The starting design is a 119-residue nanobody that has no well-defined position on its target, a methyltransferase from Halobacillus (possibly a single domain of it). Nothing here comes from an assay: the structures and all effects on binding are a model's predictions.

Target sequence: MCPVTPHESLNNEKIVNLYYFLLTNIYLRKLSESMFHETSLLEATAKKRGFHLNYYKKTVHPRNPIQILILVQKSD

Starting nanobody: QVQLVESGGGLVQAGGSLRLSCTASGRTFDDYAMAWFRQAPGKEREFLATVYGEGDRTYYMDSVKGRFTISRDKGKNTVYLQMDSLKPEDTAVYYCTAFDLSERPRYYWGQGTQVTVSS

Residues are numbered sequentially along each chain, not by an antibody scheme. All mutations are in the nanobody, and each variant is built on and compared with the baseline, the best design so far.

Problem: What does Y52W, in CDR2, do to binding?

Solution: It is predicted to weaken binding, so tyrosine stays. Neither version can be placed reliably on the target, leaving no contacts to explain the difference.

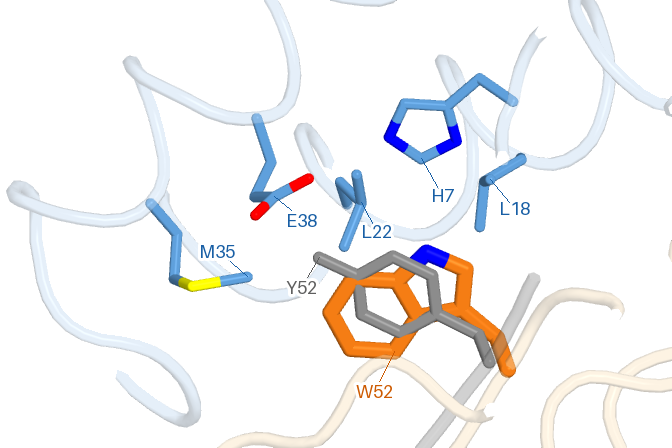
Y52W near target L18, L22, M35 and E38, with the old side chain gray, the new one orange and target residues blue. These views use one predicted model apiece and draw its polar contacts as dashes; the text follows the consensus of the predictions, so the two can differ.

Problem: How does Y52M fare at the same position?

Solution: This variant is predicted to bind better and becomes the baseline. The nanobody now takes a definite position, with M52 against target E38. A slim, flexible side chain may fit where the rings of tyrosine and tryptophan do not.

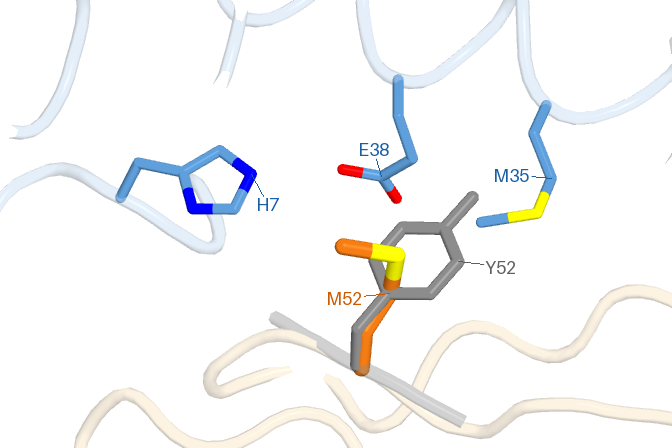
Y52M near target H7, M35 and E38, with the old binder overlaid on the new pose.

Problem: What follows from Y107G in CDR3?

Solution: The modelled interaction gets much weaker. Y107 rests against target F21, whereas the glycine variant has no settled placement. Removing the ring probably costs an aromatic contact and loosens the loop.

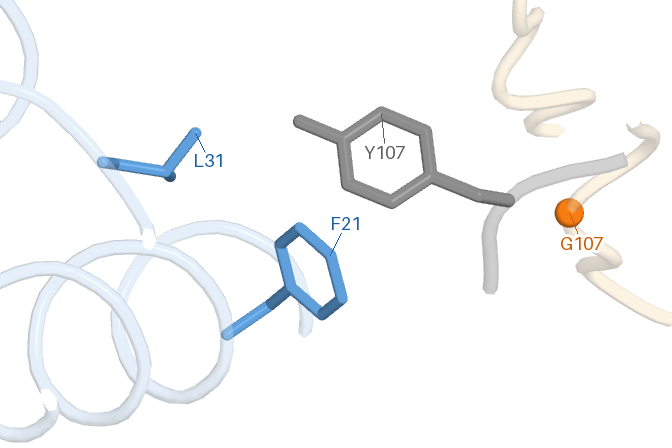
Y107G on the baseline pose, near target F21 and L31.

Problem: How do R57S in CDR2 and F99Y in CDR3 perform together?

Solution: The calculation strongly disfavors them and finds no dependable binding mode. In the baseline, R57 forms a salt bridge with target E38 and touches P6 and L41, while F99 meets target L18 and F21. Either losing the charge or adding a hydroxyl to a nonpolar patch could be responsible.

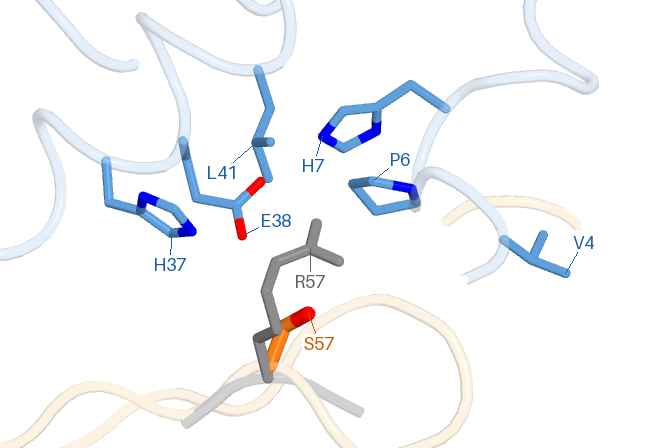
R57S on the baseline pose, near target P6, E38 and L41.

Problem: What happens with T50P in CDR2 plus Y107H?

Solution: Predicted binding diminishes sharply, and the nanobody's position becomes uncertain. T50 normally lies against target M35, and Y107 against target F21. Proline may distort the backbone, and histidine offers a smaller, more polar ring, but their effects cannot be separated.

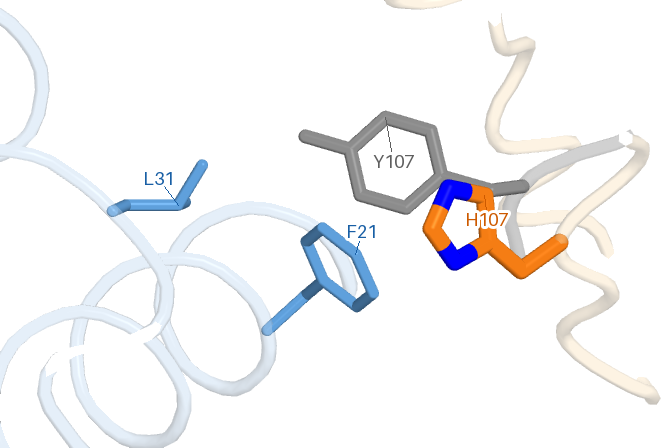
Y107H on the baseline pose, beside target F21 and L31.

Problem: What is the effect of R57Y alone?

Solution: It is predicted to weaken binding greatly, with no clear placement remaining. Tyrosine could in principle cover target P6 and L41, but it cannot reproduce arginine's salt bridge to E38, which suggests that the charge matters.

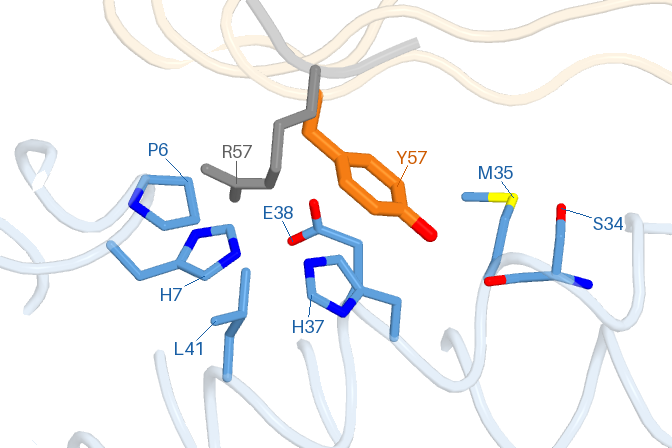
R57Y on the baseline pose, among target P6, H37, E38 and L41.

Problem: How does the calculation treat Y59F, in CDR2, combined with Y107F?

Solution: The pair is heavily disfavored, and the variant docks unreliably. Y59 lies along target S34, M35, H37 and E38 and hydrogen-bonds to E38, while Y107 contacts target F21. Each mutation removes only a hydroxyl. Losing the bond to E38 is a plausible cause, though position 107 may contribute.

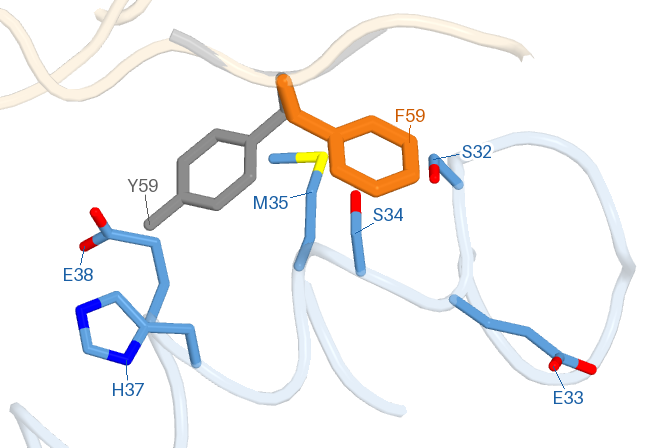
Y59F on the baseline pose, beside target S34, M35, H37 and E38.

Problem: What does G53D do in CDR2?

Solution: The variant is predicted to bind far worse and lacks a definite position. G53 only grazes target P6, so contacts explain little. The loop may need glycine's flexibility or have no room for a charged side chain.

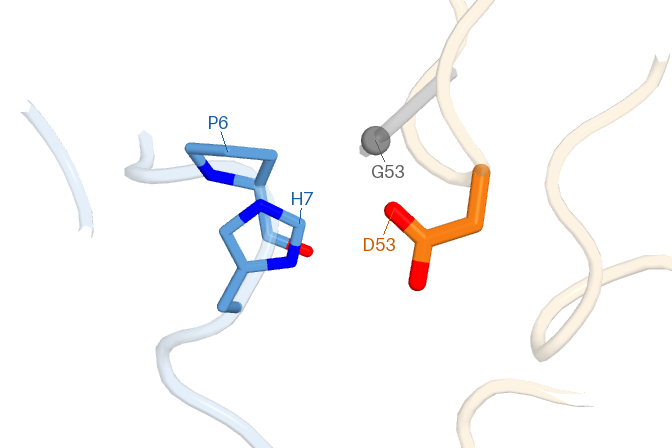
G53D on the baseline pose, near target P6 and H7.

Problem: How does R57D compare with the baseline?

Solution: The modelled interaction becomes far weaker, with no trustworthy arrangement of the partners. Aspartate would put a negative charge where arginine pairs with target E38, and is probably too short to cover P6 and L41.

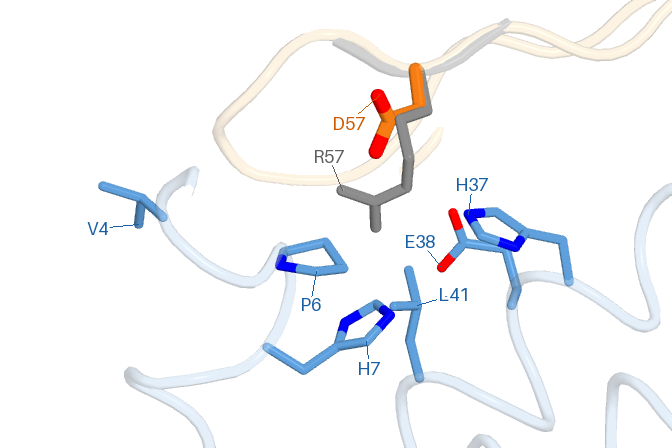
R57D on the baseline pose, near target P6, E38 and L41.

Problem: What does R57P do to the interaction?

Solution: Proline is predicted to diminish binding severely, again leaving the placement unresolved. It may strain the backbone, but a simpler inference is that, like tyrosine and aspartate, it cannot form the salt bridge to target E38.

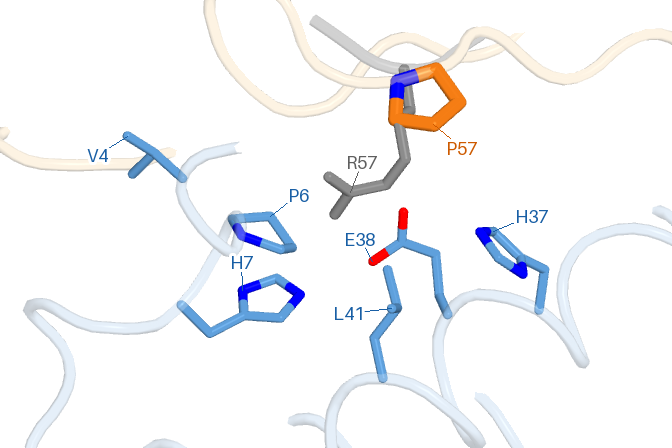
R57P on the baseline pose, with target P6, E38 and L41.

Problem: What comes of L101Q in CDR3?

Solution: It is strongly disfavored by the calculation. L101 nestles against target L10 and L18, while the glutamine variant finds no convincing fit. A polar amide is presumably a poor partner for these leucines.

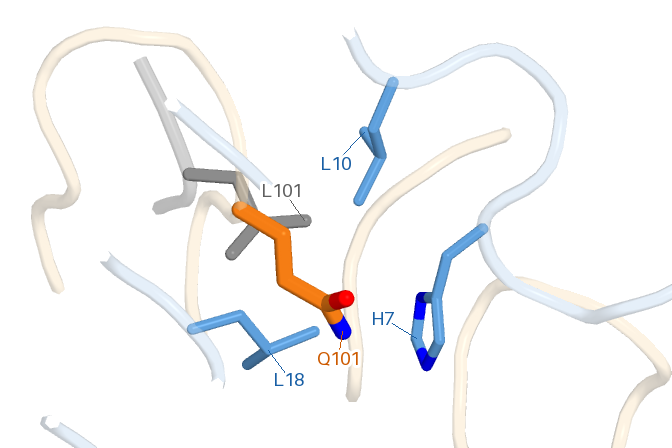
L101Q on the baseline pose, near target H7, L10 and L18.

Problem: How do T50V and Y59L fare as a pair?

Solution: The variant is predicted to bind much worse, and its position is unclear. Valine resembles threonine in shape and might still suit target M35, whereas leucine lacks both the ring of Y59 and its hydrogen bond to target E38. That makes Y59L the likelier cause, without isolating it.

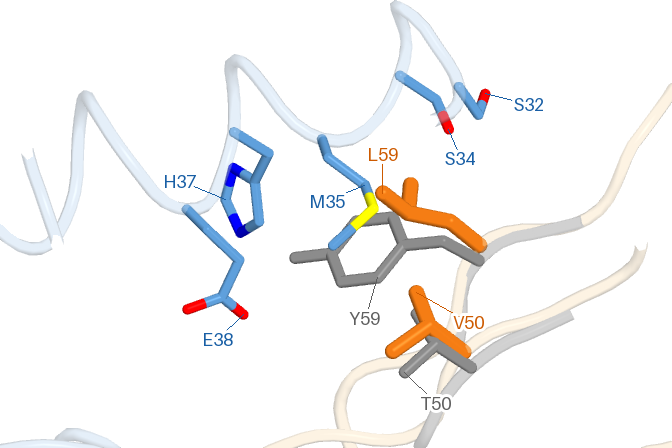
Y59L and T50V on the baseline pose, beside target S34, M35, H37 and E38.

Problem: What happens when D31P, in CDR1, accompanies Y59F?

Solution: Modelled binding weakens greatly, and no reliable complex emerges. D31 touches target L10, and proline could reshape its loop. Both variants containing Y59F fare badly, consistent with a role for the hydrogen bond to target E38, but each carries another mutation.

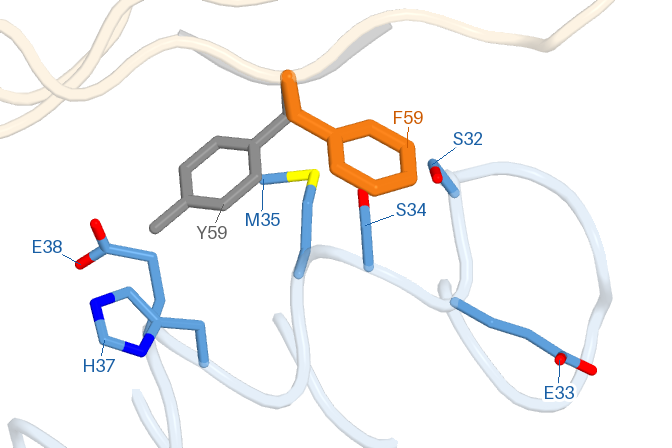
Y59F on the baseline pose, with target S34, M35, H37 and E38.

Problem: How does a variant carrying R57I and F99V compare with the baseline?

Solution: It is predicted to bind far worse and settles nowhere in particular. Isoleucine is nonpolar, like target P6 and L41, but gives up arginine's salt bridge to E38. Valine offers target L18 and F21 less surface than the ring of F99 does. The result fits the other replacements of R57, although F99V may share the blame.

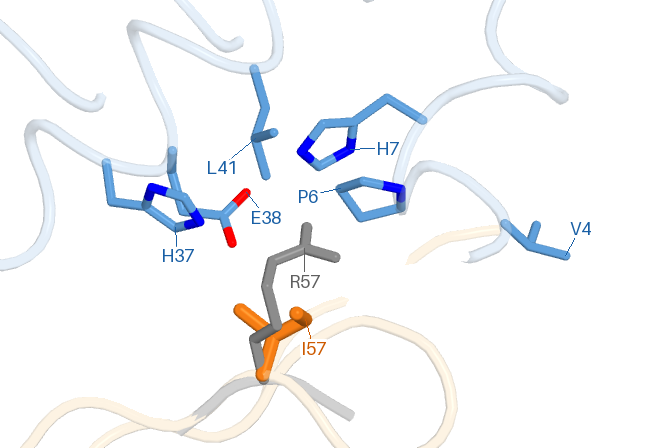
R57I on the baseline pose, near target P6, E38 and L41.

Problem: What is the result of A33M in CDR1 with L101F?

Solution: Together they are predicted to boost binding, and both join the baseline. A33 has no lasting contact, but M33 reaches target F21, L22 and L31. Where L101 meets target L10 and L18, F101 spans K14, N17, L18 and F21. Both F101 and its neighbor S102 gain backbone hydrogen bonds to target N17. Larger nonpolar side chains seem to cover this helix more fully, though neither mutation can claim the gain alone.

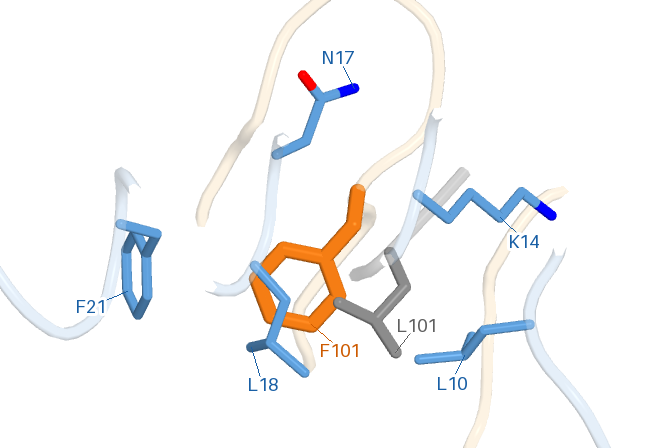
L101F among target L10, K14, N17, L18 and F21.

Problem: What do G55Y in CDR2 and F99L do in combination?

Solution: The modelled interaction gets much stronger, and this variant becomes the baseline. G55 makes no persistent contact, whereas Y55 lies against target V4, in the loop near the N terminus. L99 keeps the contact that F99 has with target F21. The surroundings adjust too: the nanobody's E54 now touches target H7 and hydrogen-bonds to its backbone, M52 reaches target L18, and M33 lets go of target F21. A firmer hold on the N-terminal loop plausibly accounts for the gain, but the smaller side chain at 99 could also help the nanobody seat itself, so the credit belongs to the pair.

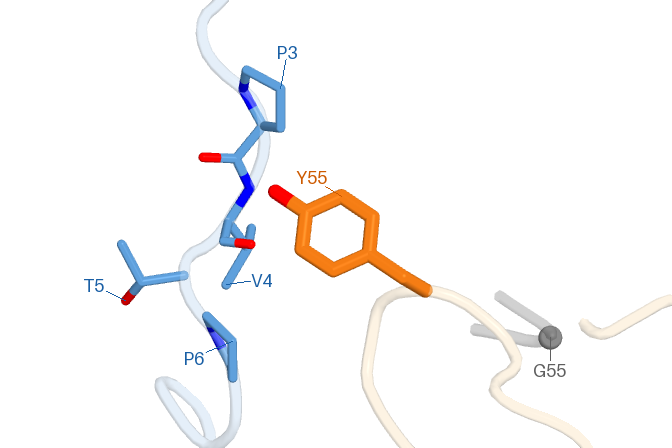
G55Y beside target P3, V4, T5 and P6, with the old binder overlaid on the new pose.

Problem: How does the calculation judge L99V together with Y107E?

Solution: It disfavors them, so L99 and Y107 remain. Both new side chains still touch target F21, and the contacts that change lie elsewhere. M33 regains target F21, M52 adds target L22 and Y55 adds target P6, but E54 comes away from target H7 and loses its hydrogen bonds to the backbone of H7 and E8. Those bonds may be worth more than the added packing, and a charged glutamate is probably a poorer neighbor for F21 than tyrosine is. The share of each mutation is unknown.

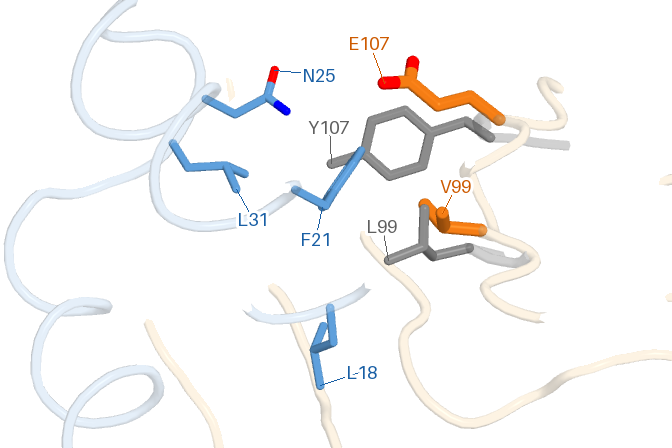
Y107E and L99V near target L18, F21, N25 and L31.

Problem: What is the outcome of pairing Y59L with F101Y?

Solution: The two are predicted to diminish binding drastically, and the nanobody no longer has a defined position. Leucine at 59 again removes the ring that runs along target S34, M35, H37 and E38, together with the hydrogen bond to E38. F101 sits among target L10, K14, N17 and L18. Tyrosine could keep its backbone bond to N17, but might press a hydroxyl against the leucines. Either change could explain the result.

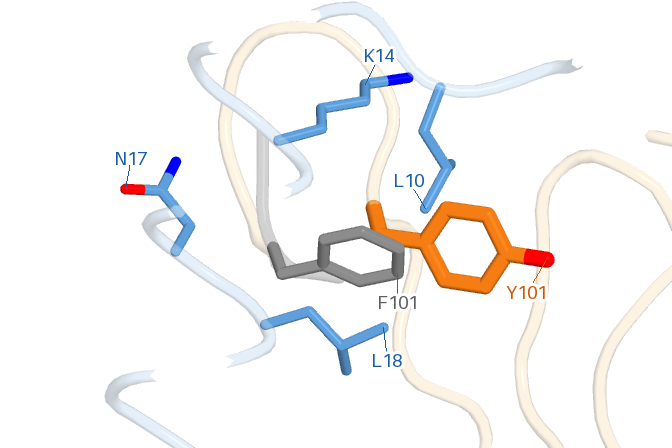
F101Y on the baseline pose, with target L10, K14, N17 and L18.

Problem: What happens when M33Y and R57Y are made together?

Solution: This variant is predicted to bind much worse and cannot be positioned with any certainty. M33 rests on target L22, where a rigid ring might not fit. R57 pairs with target E38 and touches L41. Since R57Y alone is strongly disfavored on an earlier baseline, the missing salt bridge may be explanation enough, and little can be concluded about M33Y.

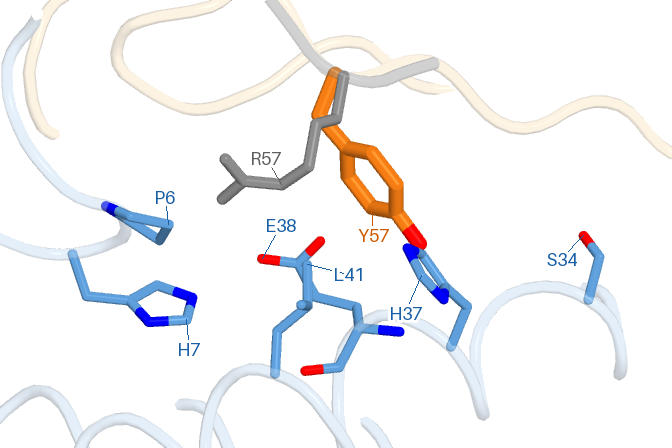
R57Y on the baseline pose, near target H37, E38 and L41.

The best design overall carries A33M, Y52M, G55Y, F99L and L101F. It is predicted to bind far better than the starting nanobody, and its modelled interface is well defined.

Final nanobody: QVQLVESGGGLVQAGGSLRLSCTASGRTFDDYMMAWFRQAPGKEREFLATVMGEYDRTYYMDSVKGRFTISRDKGKNTVYLQMDSLKPEDTAVYYCTALDFSERPRYYWGQGTQVTVSS

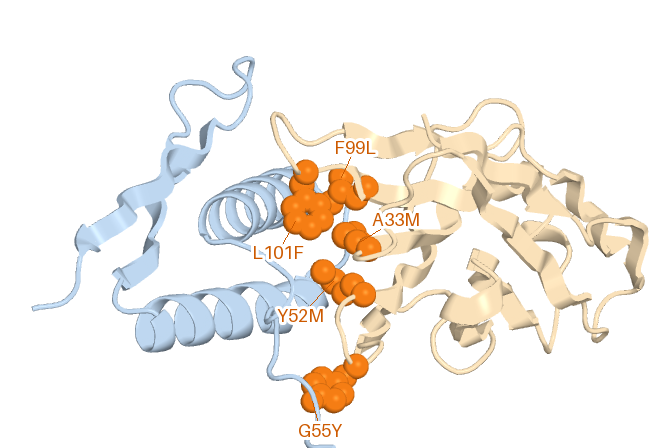
The whole final complex, with the target pale blue, the nanobody pale orange and the side chains that differ from the start as orange spheres.

The predictions favor a binder that meets target E38 with complementary polar groups: arginine at 57 for a salt bridge, and tyrosine at 59 for a hydrogen bond and a ring laid along the helix. Every variant that replaces either is strongly disfavored, although only position 57 is tested alone. Nearby, flexible methionine at 52 is preferred to tyrosine or tryptophan. The target's N-terminal loop is held by tyrosine at 55 against V4 and by glutamate at 54, which hydrogen-bonds to the backbone of H7, E8 and S9.

On the target helix bearing L18, F21 and L22, the calculation favors mostly nonpolar side chains: methionine at 33, leucine at 99, phenylalanine at 101 and tyrosine at 107, with the CDR3 backbone hydrogen-bonding to target N17. The nanobody's D30 also forms a salt bridge with target K14, and its framework residues F47, Y60 and M61 gather around target S32, though no variant probes these contacts.

By these predictions, the changes to avoid are removing the positive charge at 57, giving up tyrosine at 59 or 107, putting aspartate in place of glycine at 53, introducing a polar side chain at 101, and any that pull the nanobody's E54 away from the target's N-terminal loop.